The target is a cupin domain-containing protein, or possibly just one domain of it. The site is a largely hydrophobic stretch of beta-strand surface, bordered by loops that carry several charged residues. The binder is a nanobody (VHH), numbered sequentially along its chain like the target, rather than by an antibody scheme.

Target sequence: MSAGIYVLPPGATDNQSPHKEDEIYYVVRGKSKMRLGREERSISQGDVIFVEKNLEHRFFDIAEELVLLVVFAPAESG

Starting nanobody: QVQLQESGGGLVQAGGSLRLSCAASGSTSSINVMGWYRQAPGKQRELVAVIVRGVTGYADSVKGRFTISRDNAKNTVYLQMDSLRPEDTAVYYCNAWSFDDGIYQYWGQGTQVTVSS

The predicted pose of the binder on its target:
Amino acid sequence: MSAGIYVLPPGATDNQSPHKEDEIYYVVRGKSKMRLGREERSISQGDVIFVEKNLEHRFFDIAEELVLLVVFAPAESG
Amino acid sequence: QVQLQESGGGLVQAGGSLRLSCAASGSTSSINVMGWYRQAPGKQRELVAVIVRGVTGYADSVKGRFTISRDNAKNTVYLQMDSLRPEDTAVYYCNAWSFDDGIYQYWGQGTQVTVSS
Repeated sequence: MSAGIYVLPPGATDNQSPHKEDEIYYVVRGKSKMRLGREERSISQGDVIFVEKNLEHRFFDIAEELVLLVVFAPAESG
Repeated sequence: QVQLQESGGGLVQAGGSLRLSCAASGSTSSINVMGWYRQAPGKQRELVAVIVRGVTGYADSVKGRFTISRDNAKNTVYLQMDSLRPEDTAVYYCNAWSFDDGIYQYWGQGTQVTVSS
């Protein structure tokens, strides 16, 4: 399990593949839209987003530089 | 400026339980992310649990045995450690992220947890 800062400038393309780990995002600052599977929502400073492992997700329509704290939580082996 | 103080470490037999506490003081209004790391002798420091406004994450090695929680009124984070194993022996460090006028991490001084067989 690890934590780090992920930065996406306005107009950037977020080319993530689904991760084998659960993830927690905390929006330190910025505004964008986010796709979580088939759901879309707006995100902004202070939002916390949990992404289940293997769920496709992408940040898009980045209006202000997006600064995220990302925590990768490994799935339990089964 | 933030200060973190751990407590609750000690010696416990395998299968036992401990509860660690970490009190935050100072400019705590900008702390939204807290967690626990541990470092065993000769190993890298590893993140074992994190809490972000009630959303929690755990390392595989502790999932189902450790529980992180936070009391926002006391600016205190807890780590409940159940079913302890000798491999849980480490110095446990409290960690916090502040996003006030920059991106800062703060660390406690650490508390020793020793699990005997």

All the complexes here are computer models, so the outcomes are predictions too, not measurements.

At the start, the nanobody's CDR2 covers target Ile24, Tyr26, Val48, Phe50 and Val71, while CDR3 lies against Ile5, Tyr26, Val28 and Leu69. CDR1 adds contacts with Tyr26 and Leu69. Each trial is compared with the parent, meaning the best design up to that point.

Trial 1 makes V55K in CDR2, and the predicted effect is positive. Val55 sits against target Ile24, Val48 and Phe50, whereas lysine keeps only Val48, and binder Val52 also lets go of Ile24. Elsewhere, binder Leu47 gains target Ala73 and binder Ala59 gains Pro74, although binder Asp60 comes close to the similarly charged target Asp22. The benefit may come from this reseating, since the lysine's own contacts don't explain it. V55K is carried forward.

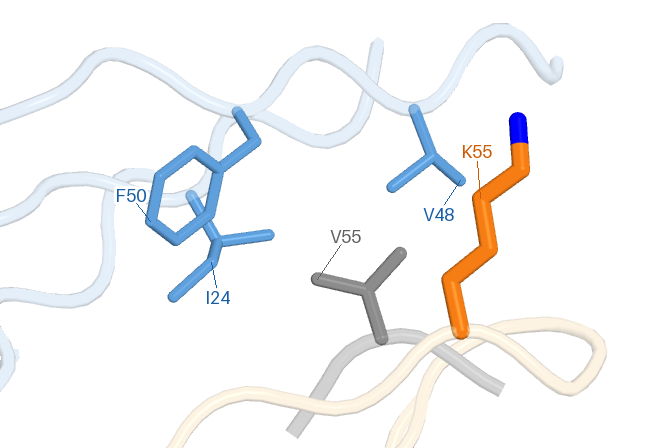
V55K beside target Ile24, Val48 and Phe50, with the old side chain in gray, the new one in orange and target residues in blue. The close-ups each come from a single predicted structure, whose polar contacts are dashed; only those that persist from model to model count as bonds in the text.

Trial 2, N32L in CDR1, gives a large predicted loss. Asn32 rests against target Tyr26 and hydrogen-bonds to it. Leucine is similar in size but has no polar group. The variant has no reliable pose, so the missing bond can't be separated from a poor fit of the new side chain.

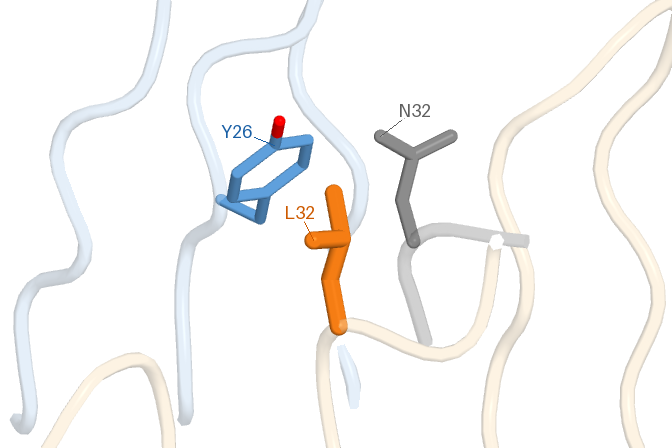
N32L with target Tyr26.

In trial 3, Y58V in CDR2 is expected to reduce affinity sharply. Tyr58 only grazes target Ala73, and valine only grazes Ala73 and Met1. The bigger changes are indirect: binder Leu47 trades target Val71 and Ala73 for Met1, and target Tyr26 loses binder Val33 while gaining Arg53. The ring may therefore be helping to position its neighbors.

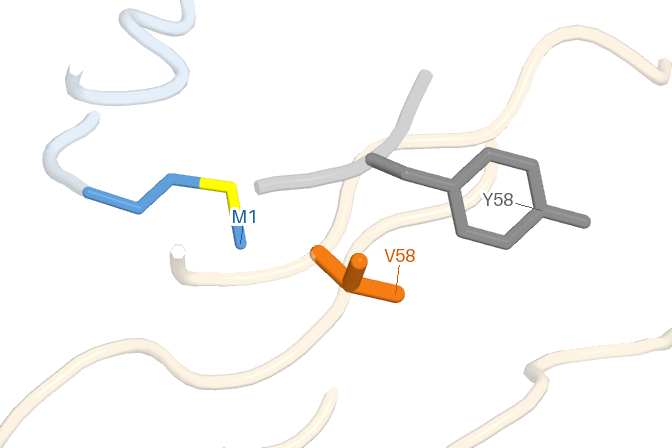
Y58V with target Met1.

Trial 4 puts threonine at the same position, Y58T, and the predicted effect is strongly negative. Binder Leu47 again leaves target Val71 and Ala73, this time for Met1 and Ser2. Binder Val33 loses Tyr26, while Val52 regains Ile24. A polar and a nonpolar beta-branched residue behave much alike, which points to the missing ring as the cause.

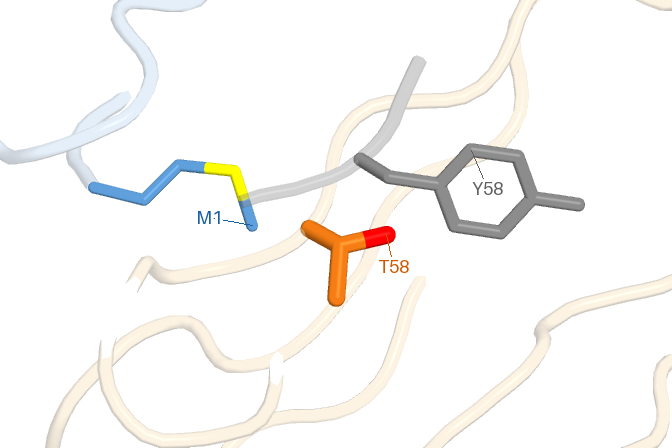
Y58T with target Met1.

Trial 5 is G57L in CDR2, a predicted gain. Gly57 has no side chain and only brushes target Ile24. Leucine reaches Ile24, Phe50, Val71 and Ala73, along with Asp22 and Glu23. It appears to fill a mostly hydrophobic space that glycine leaves empty, outweighing the lost contact between binder Val33 and target Tyr26. The parent now carries V55K and G57L.

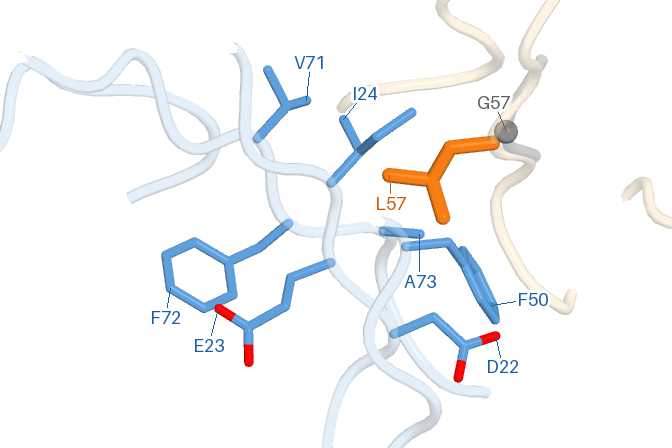
G57L among target Asp22, Glu23, Ile24, Phe50, Val71, Phe72 and Ala73.

Trial 6, F99Y in CDR3, is expected to reduce affinity substantially. Both rings lie against target Tyr26, Val28 and Leu69. Binder Ile103 gains Val28, and at target Glu76 a backbone hydrogen bond from binder Asp60 gives way to contact with Ser61. One plausible reading is that the added hydroxyl is costly to accommodate in this greasy patch.

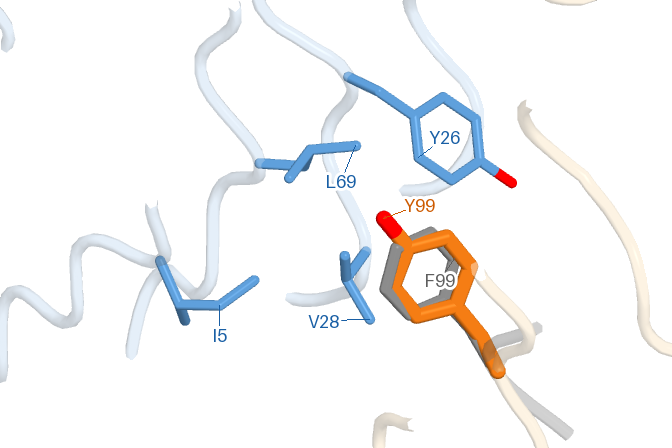
F99Y with target Ile5, Tyr26, Val28 and Leu69.

Trial 7 combines A59T in CDR2 with W97L and I103M in CDR3, for a large predicted loss. In the parent, Ala59 touches target Pro74, Trp97 covers Ile5 and Leu69, and Ile103 also meets Ile5. The variant cannot be placed on the target with confidence. Giving up tryptophan's broad ring could be expensive, but no single substitution can be blamed when all three arrive together.

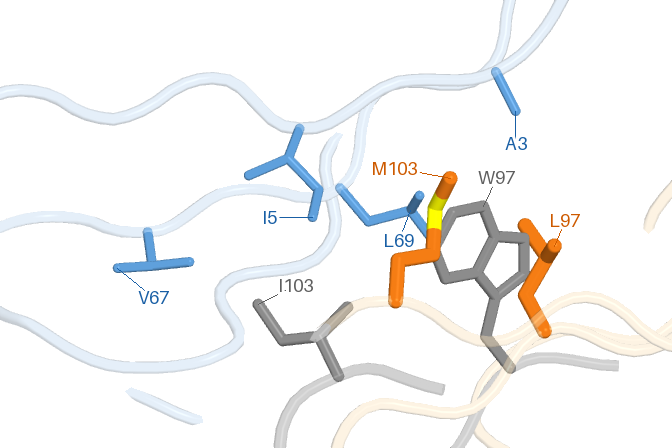
W97L and I103M with target Ala3, Ile5, Val67 and Leu69.

With L57A in trial 8, the predicted effect is heavily negative. Alanine holds on to target Ile24 but falls short of Asp22, Glu23, Phe50, Val71 and Ala73. This nearly reverses G57L, and it suggests that leucine's value lies in its reach rather than simply in replacing a flexible glycine.

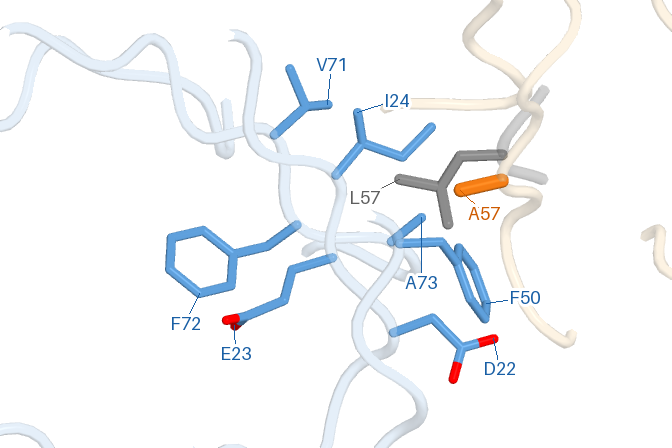
L57A among target Asp22, Glu23, Ile24, Phe50, Val71, Phe72 and Ala73.

Trial 9 tries V33Q in CDR1 and returns a steep predicted loss. Val33 makes a hydrophobic contact with target Leu69. With glutamine the nanobody adopts a different pose, in which the new residue touches target Val7 and hydrogen-bonds to its backbone. A longer, polar side chain probably suits the original spot poorly, and the new bond does not appear to compensate.

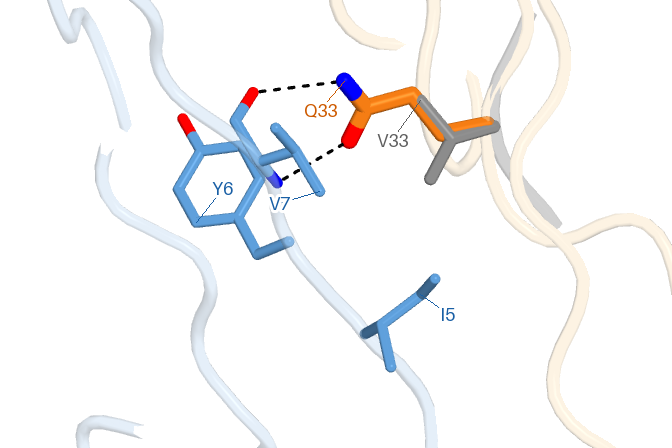
V33Q with target Ile5, Tyr6 and Val7, with the old binder overlaid on the new pose.

In trial 10, F99I is expected to reduce affinity. Isoleucine keeps target Tyr26 and Val28 but no longer reaches Leu69, while binder Ile103 picks up Val28. Being hydrophobic seems to be only part of the requirement, with phenylalanine's flat ring spanning the patch more completely.

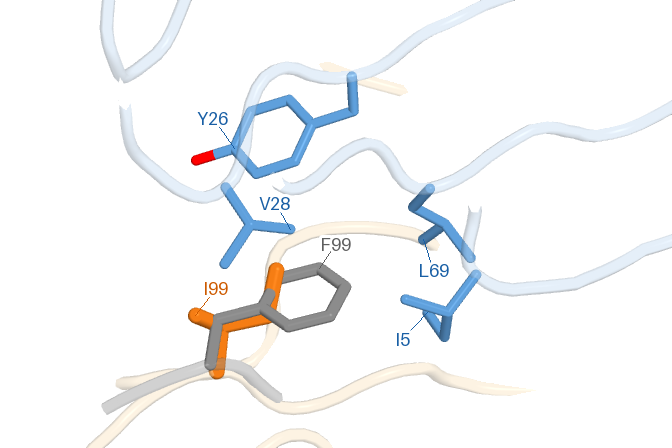
F99I with target Ile5, Tyr26, Val28 and Leu69.

Trial 11, L57V, brings a large predicted loss. Valine retains target Ile24 and Phe50 but gives up Asp22, Glu23, Val71 and Ala73. It is one carbon smaller than leucine and branches closer to the backbone, so it likely leaves much of the space unfilled.

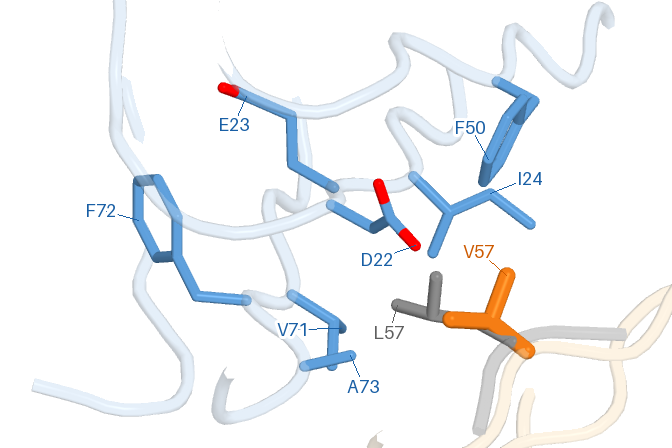
L57V among target Asp22, Glu23, Ile24, Phe50, Val71, Phe72 and Ala73.

Trial 12 makes V52I, R53N and T56V in CDR2, a combination expected to enhance affinity. Ile52 keeps valine's contacts with target Tyr26 and Val48 and extends to Ile24. Asn53 preserves arginine's hydrogen bond to the backbone of target Gly46 and its contact with Val48, though it no longer lies against Gly46. Position 56 has no consistent target contact either way. The added packing at 52 is a reasonable explanation, but this trial does not isolate it. All three substitutions join the parent.

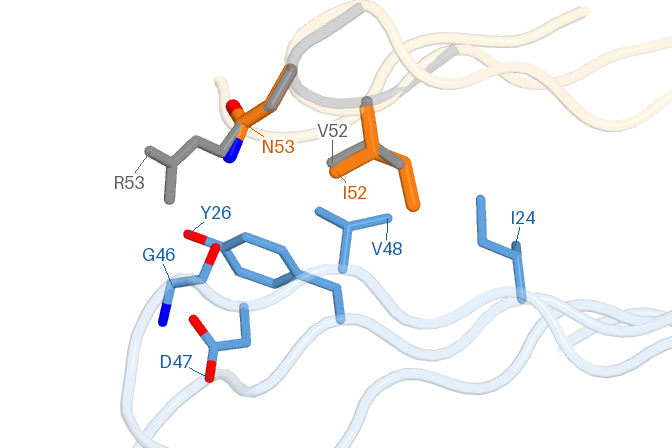
V52I and R53N with target Ile24, Tyr26, Gly46, Asp47 and Val48.

Trial 13 repeats F99Y on the updated parent, and the predicted effect is again strongly negative. The ring still meets target Tyr26, Val28 and Leu69, so the contacts alone don't account for it. The same result in two backgrounds makes the hydroxyl itself the likely problem, through either its polarity or its extra length.

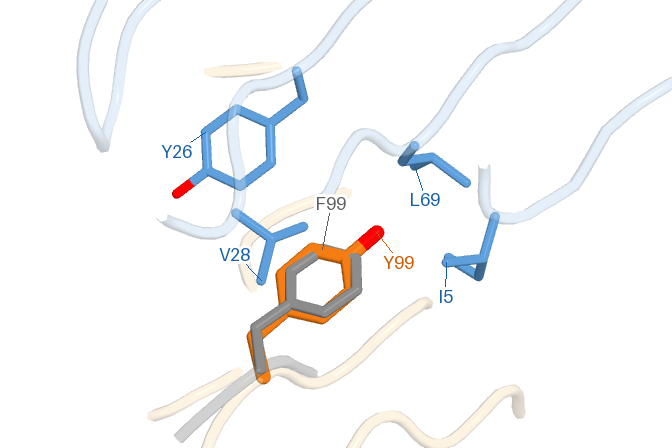
F99Y with target Ile5, Tyr26, Val28 and Leu69.

For L57N in trial 14, the result is a large predicted loss, and no dependable pose emerges. Asparagine has roughly leucine's outline but ends in an amide. That group is presumably a poor match for target Ile24, Phe50 and Val71, even with acidic Asp22 and Glu23 nearby.

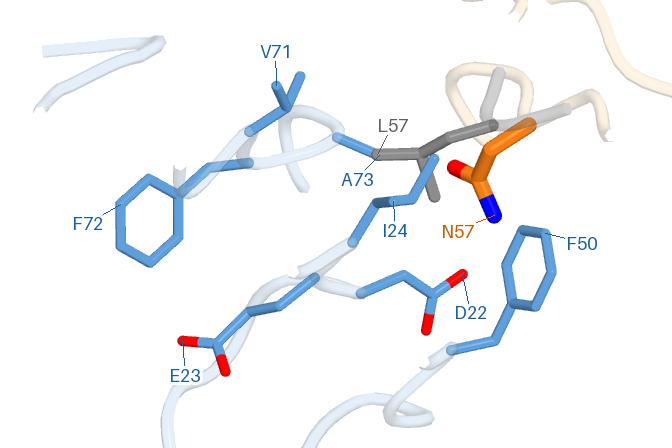
L57N among target Asp22, Glu23, Ile24, Phe50, Val71, Phe72 and Ala73.

Trial 15, Y58F, leaves predicted affinity essentially unchanged. Phenylalanine grazes target Ala73 just as tyrosine does. Set beside the valine and threonine results, this suggests that the ring matters and the hydroxyl is dispensable. The parent keeps Tyr58.

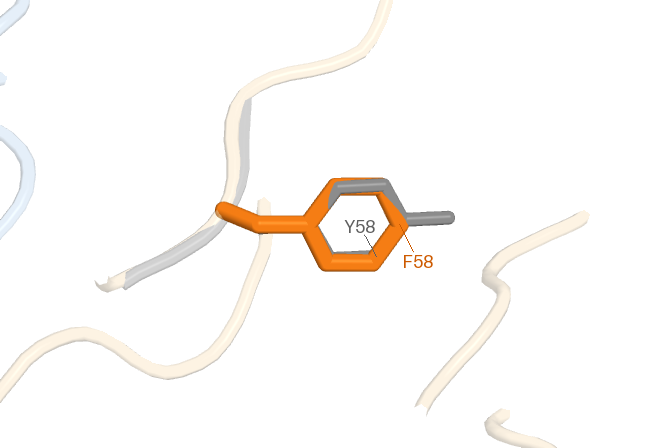
Y58F, with no target residue near enough to be shown.

Trial 16 is I52T, and its predicted effect is negative. Threonine keeps target Val48 but loses Ile24 and Tyr26, although binder Val33 regains Tyr26. A shorter, more polar side chain apparently covers this surface less well. That supports a hydrophobic residue at 52, without showing how much V52I contributes in trial 12.

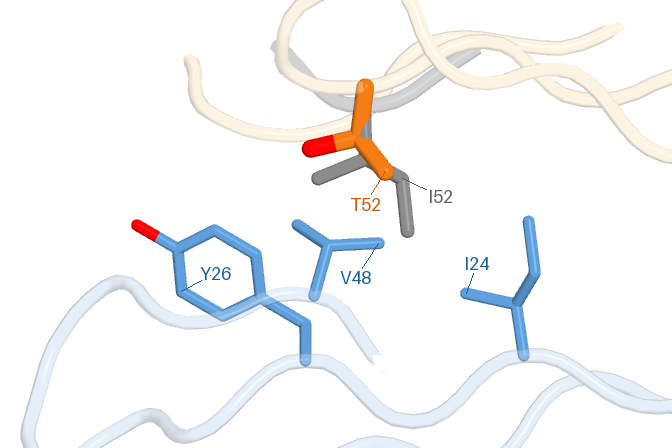
I52T with target Ile24, Tyr26 and Val48.

In trial 17, N32I is predicted to be about neutral. Isoleucine stays against target Tyr26 but cannot hydrogen-bond to it. The bond therefore looks optional, and its absence alone is unlikely to explain N32L. Side-chain shape may be the difference, though the parent has also changed since that trial. Asn32 stays.

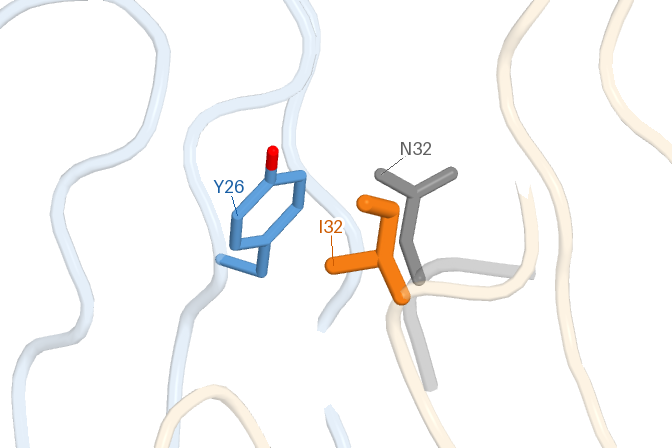
N32I with target Tyr26.

Trial 18, L57I, is expected to reduce affinity. Isoleucine retains target Asp22, Glu23, Ile24, Phe50 and Ala73 but misses Val71. The two side chains are isomers, so the branch point is the likely issue. The predicted penalty is milder than for alanine or valine, in keeping with how much more of the packing survives.

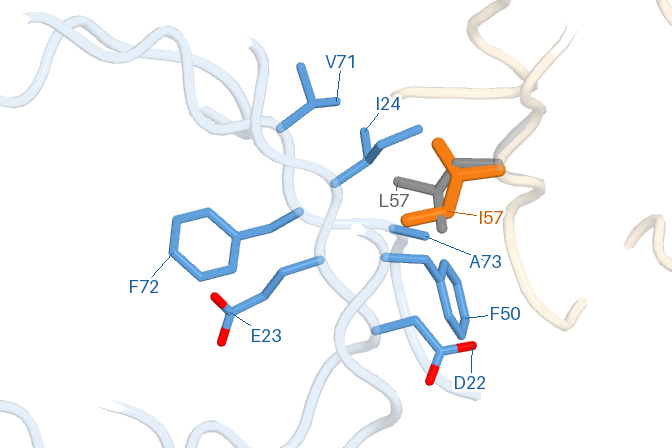
L57I among target Asp22, Glu23, Ile24, Phe50, Val71, Phe72 and Ala73.

Trial 19 introduces F99W, with a large predicted loss. Tryptophan still touches target Tyr26, Val28 and Leu69, but binder Asn32 loses both its hydrogen bond and its packing with Tyr26. The bulkier ring may crowd the area where CDR1 and CDR3 share that tyrosine.

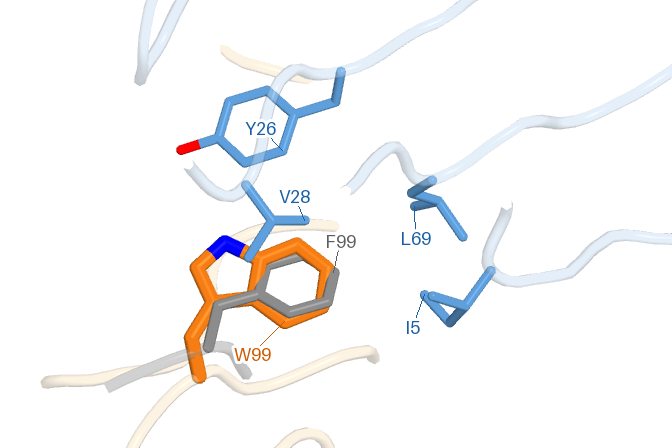
F99W with target Ile5, Tyr26, Val28 and Leu69.

The best design overall is the one from trial 12, carrying V52I, R53N, K55 from the V55K substitution, T56V and G57L, all in CDR2. Its modeled interface is confident, and it is expected to bind much more strongly than the starting nanobody.

Final nanobody: QVQLQESGGGLVQAGGSLRLSCAASGSTSSINVMGWYRQAPGKQRELVAVIINGKVLYADSVKGRFTISRDNAKNTVYLQMDSLRPEDTAVYYCNAWSFDDGIYQYWGQGTQVTVSS

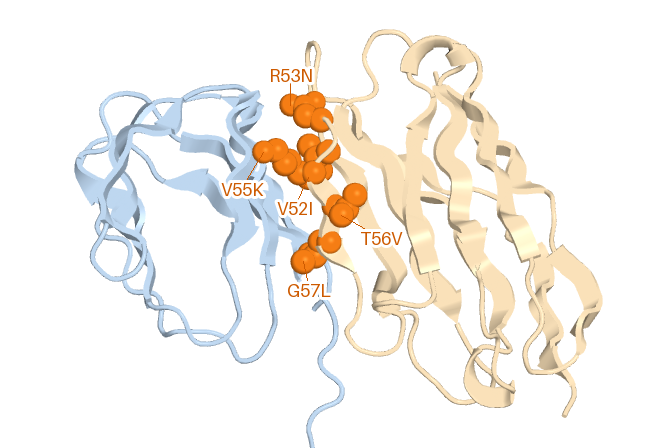
The whole final complex, with the target in pale blue, the binder in pale orange and the side chains that differ from the start as orange spheres.

For this target, the predictions favor closely fitted hydrophobic side chains on the strand surface. Binder position 57 does best with leucine, reaching target Ile24, Phe50, Val71 and Ala73. Position 99 does best with phenylalanine, across Tyr26, Val28 and Leu69. Position 52 suits a hydrophobe such as isoleucine against Ile24, Tyr26 and Val48, and position 33 prefers valine to glutamine beside Leu69. Binder Trp97 and Ile103 cover target Ile5 and are sensible to keep, though neither is tested alone. Position 58 favors an aromatic ring despite hardly meeting the target.

There is more room for polar residues around this core. Lysine is favored over valine at binder position 55, Asn53 bonds to the backbone of target Gly46, and position 32 accepts asparagine or isoleucine against Tyr26. In the final model, the framework also forms salt bridges, binder Asp60 with target Lys53 and binder Lys63 with target Asp22, though no trial isolates their value.

The predictions argue against shorter, beta-branched or polar residues at 57, tyrosine, tryptophan or isoleucine at 99, threonine at 52, valine or threonine at 58, glutamine at 33 and leucine at 32. At 57 and 99 especially, even a conservative substitution is expected to cost affinity, so shape needs as much attention as hydrophobicity.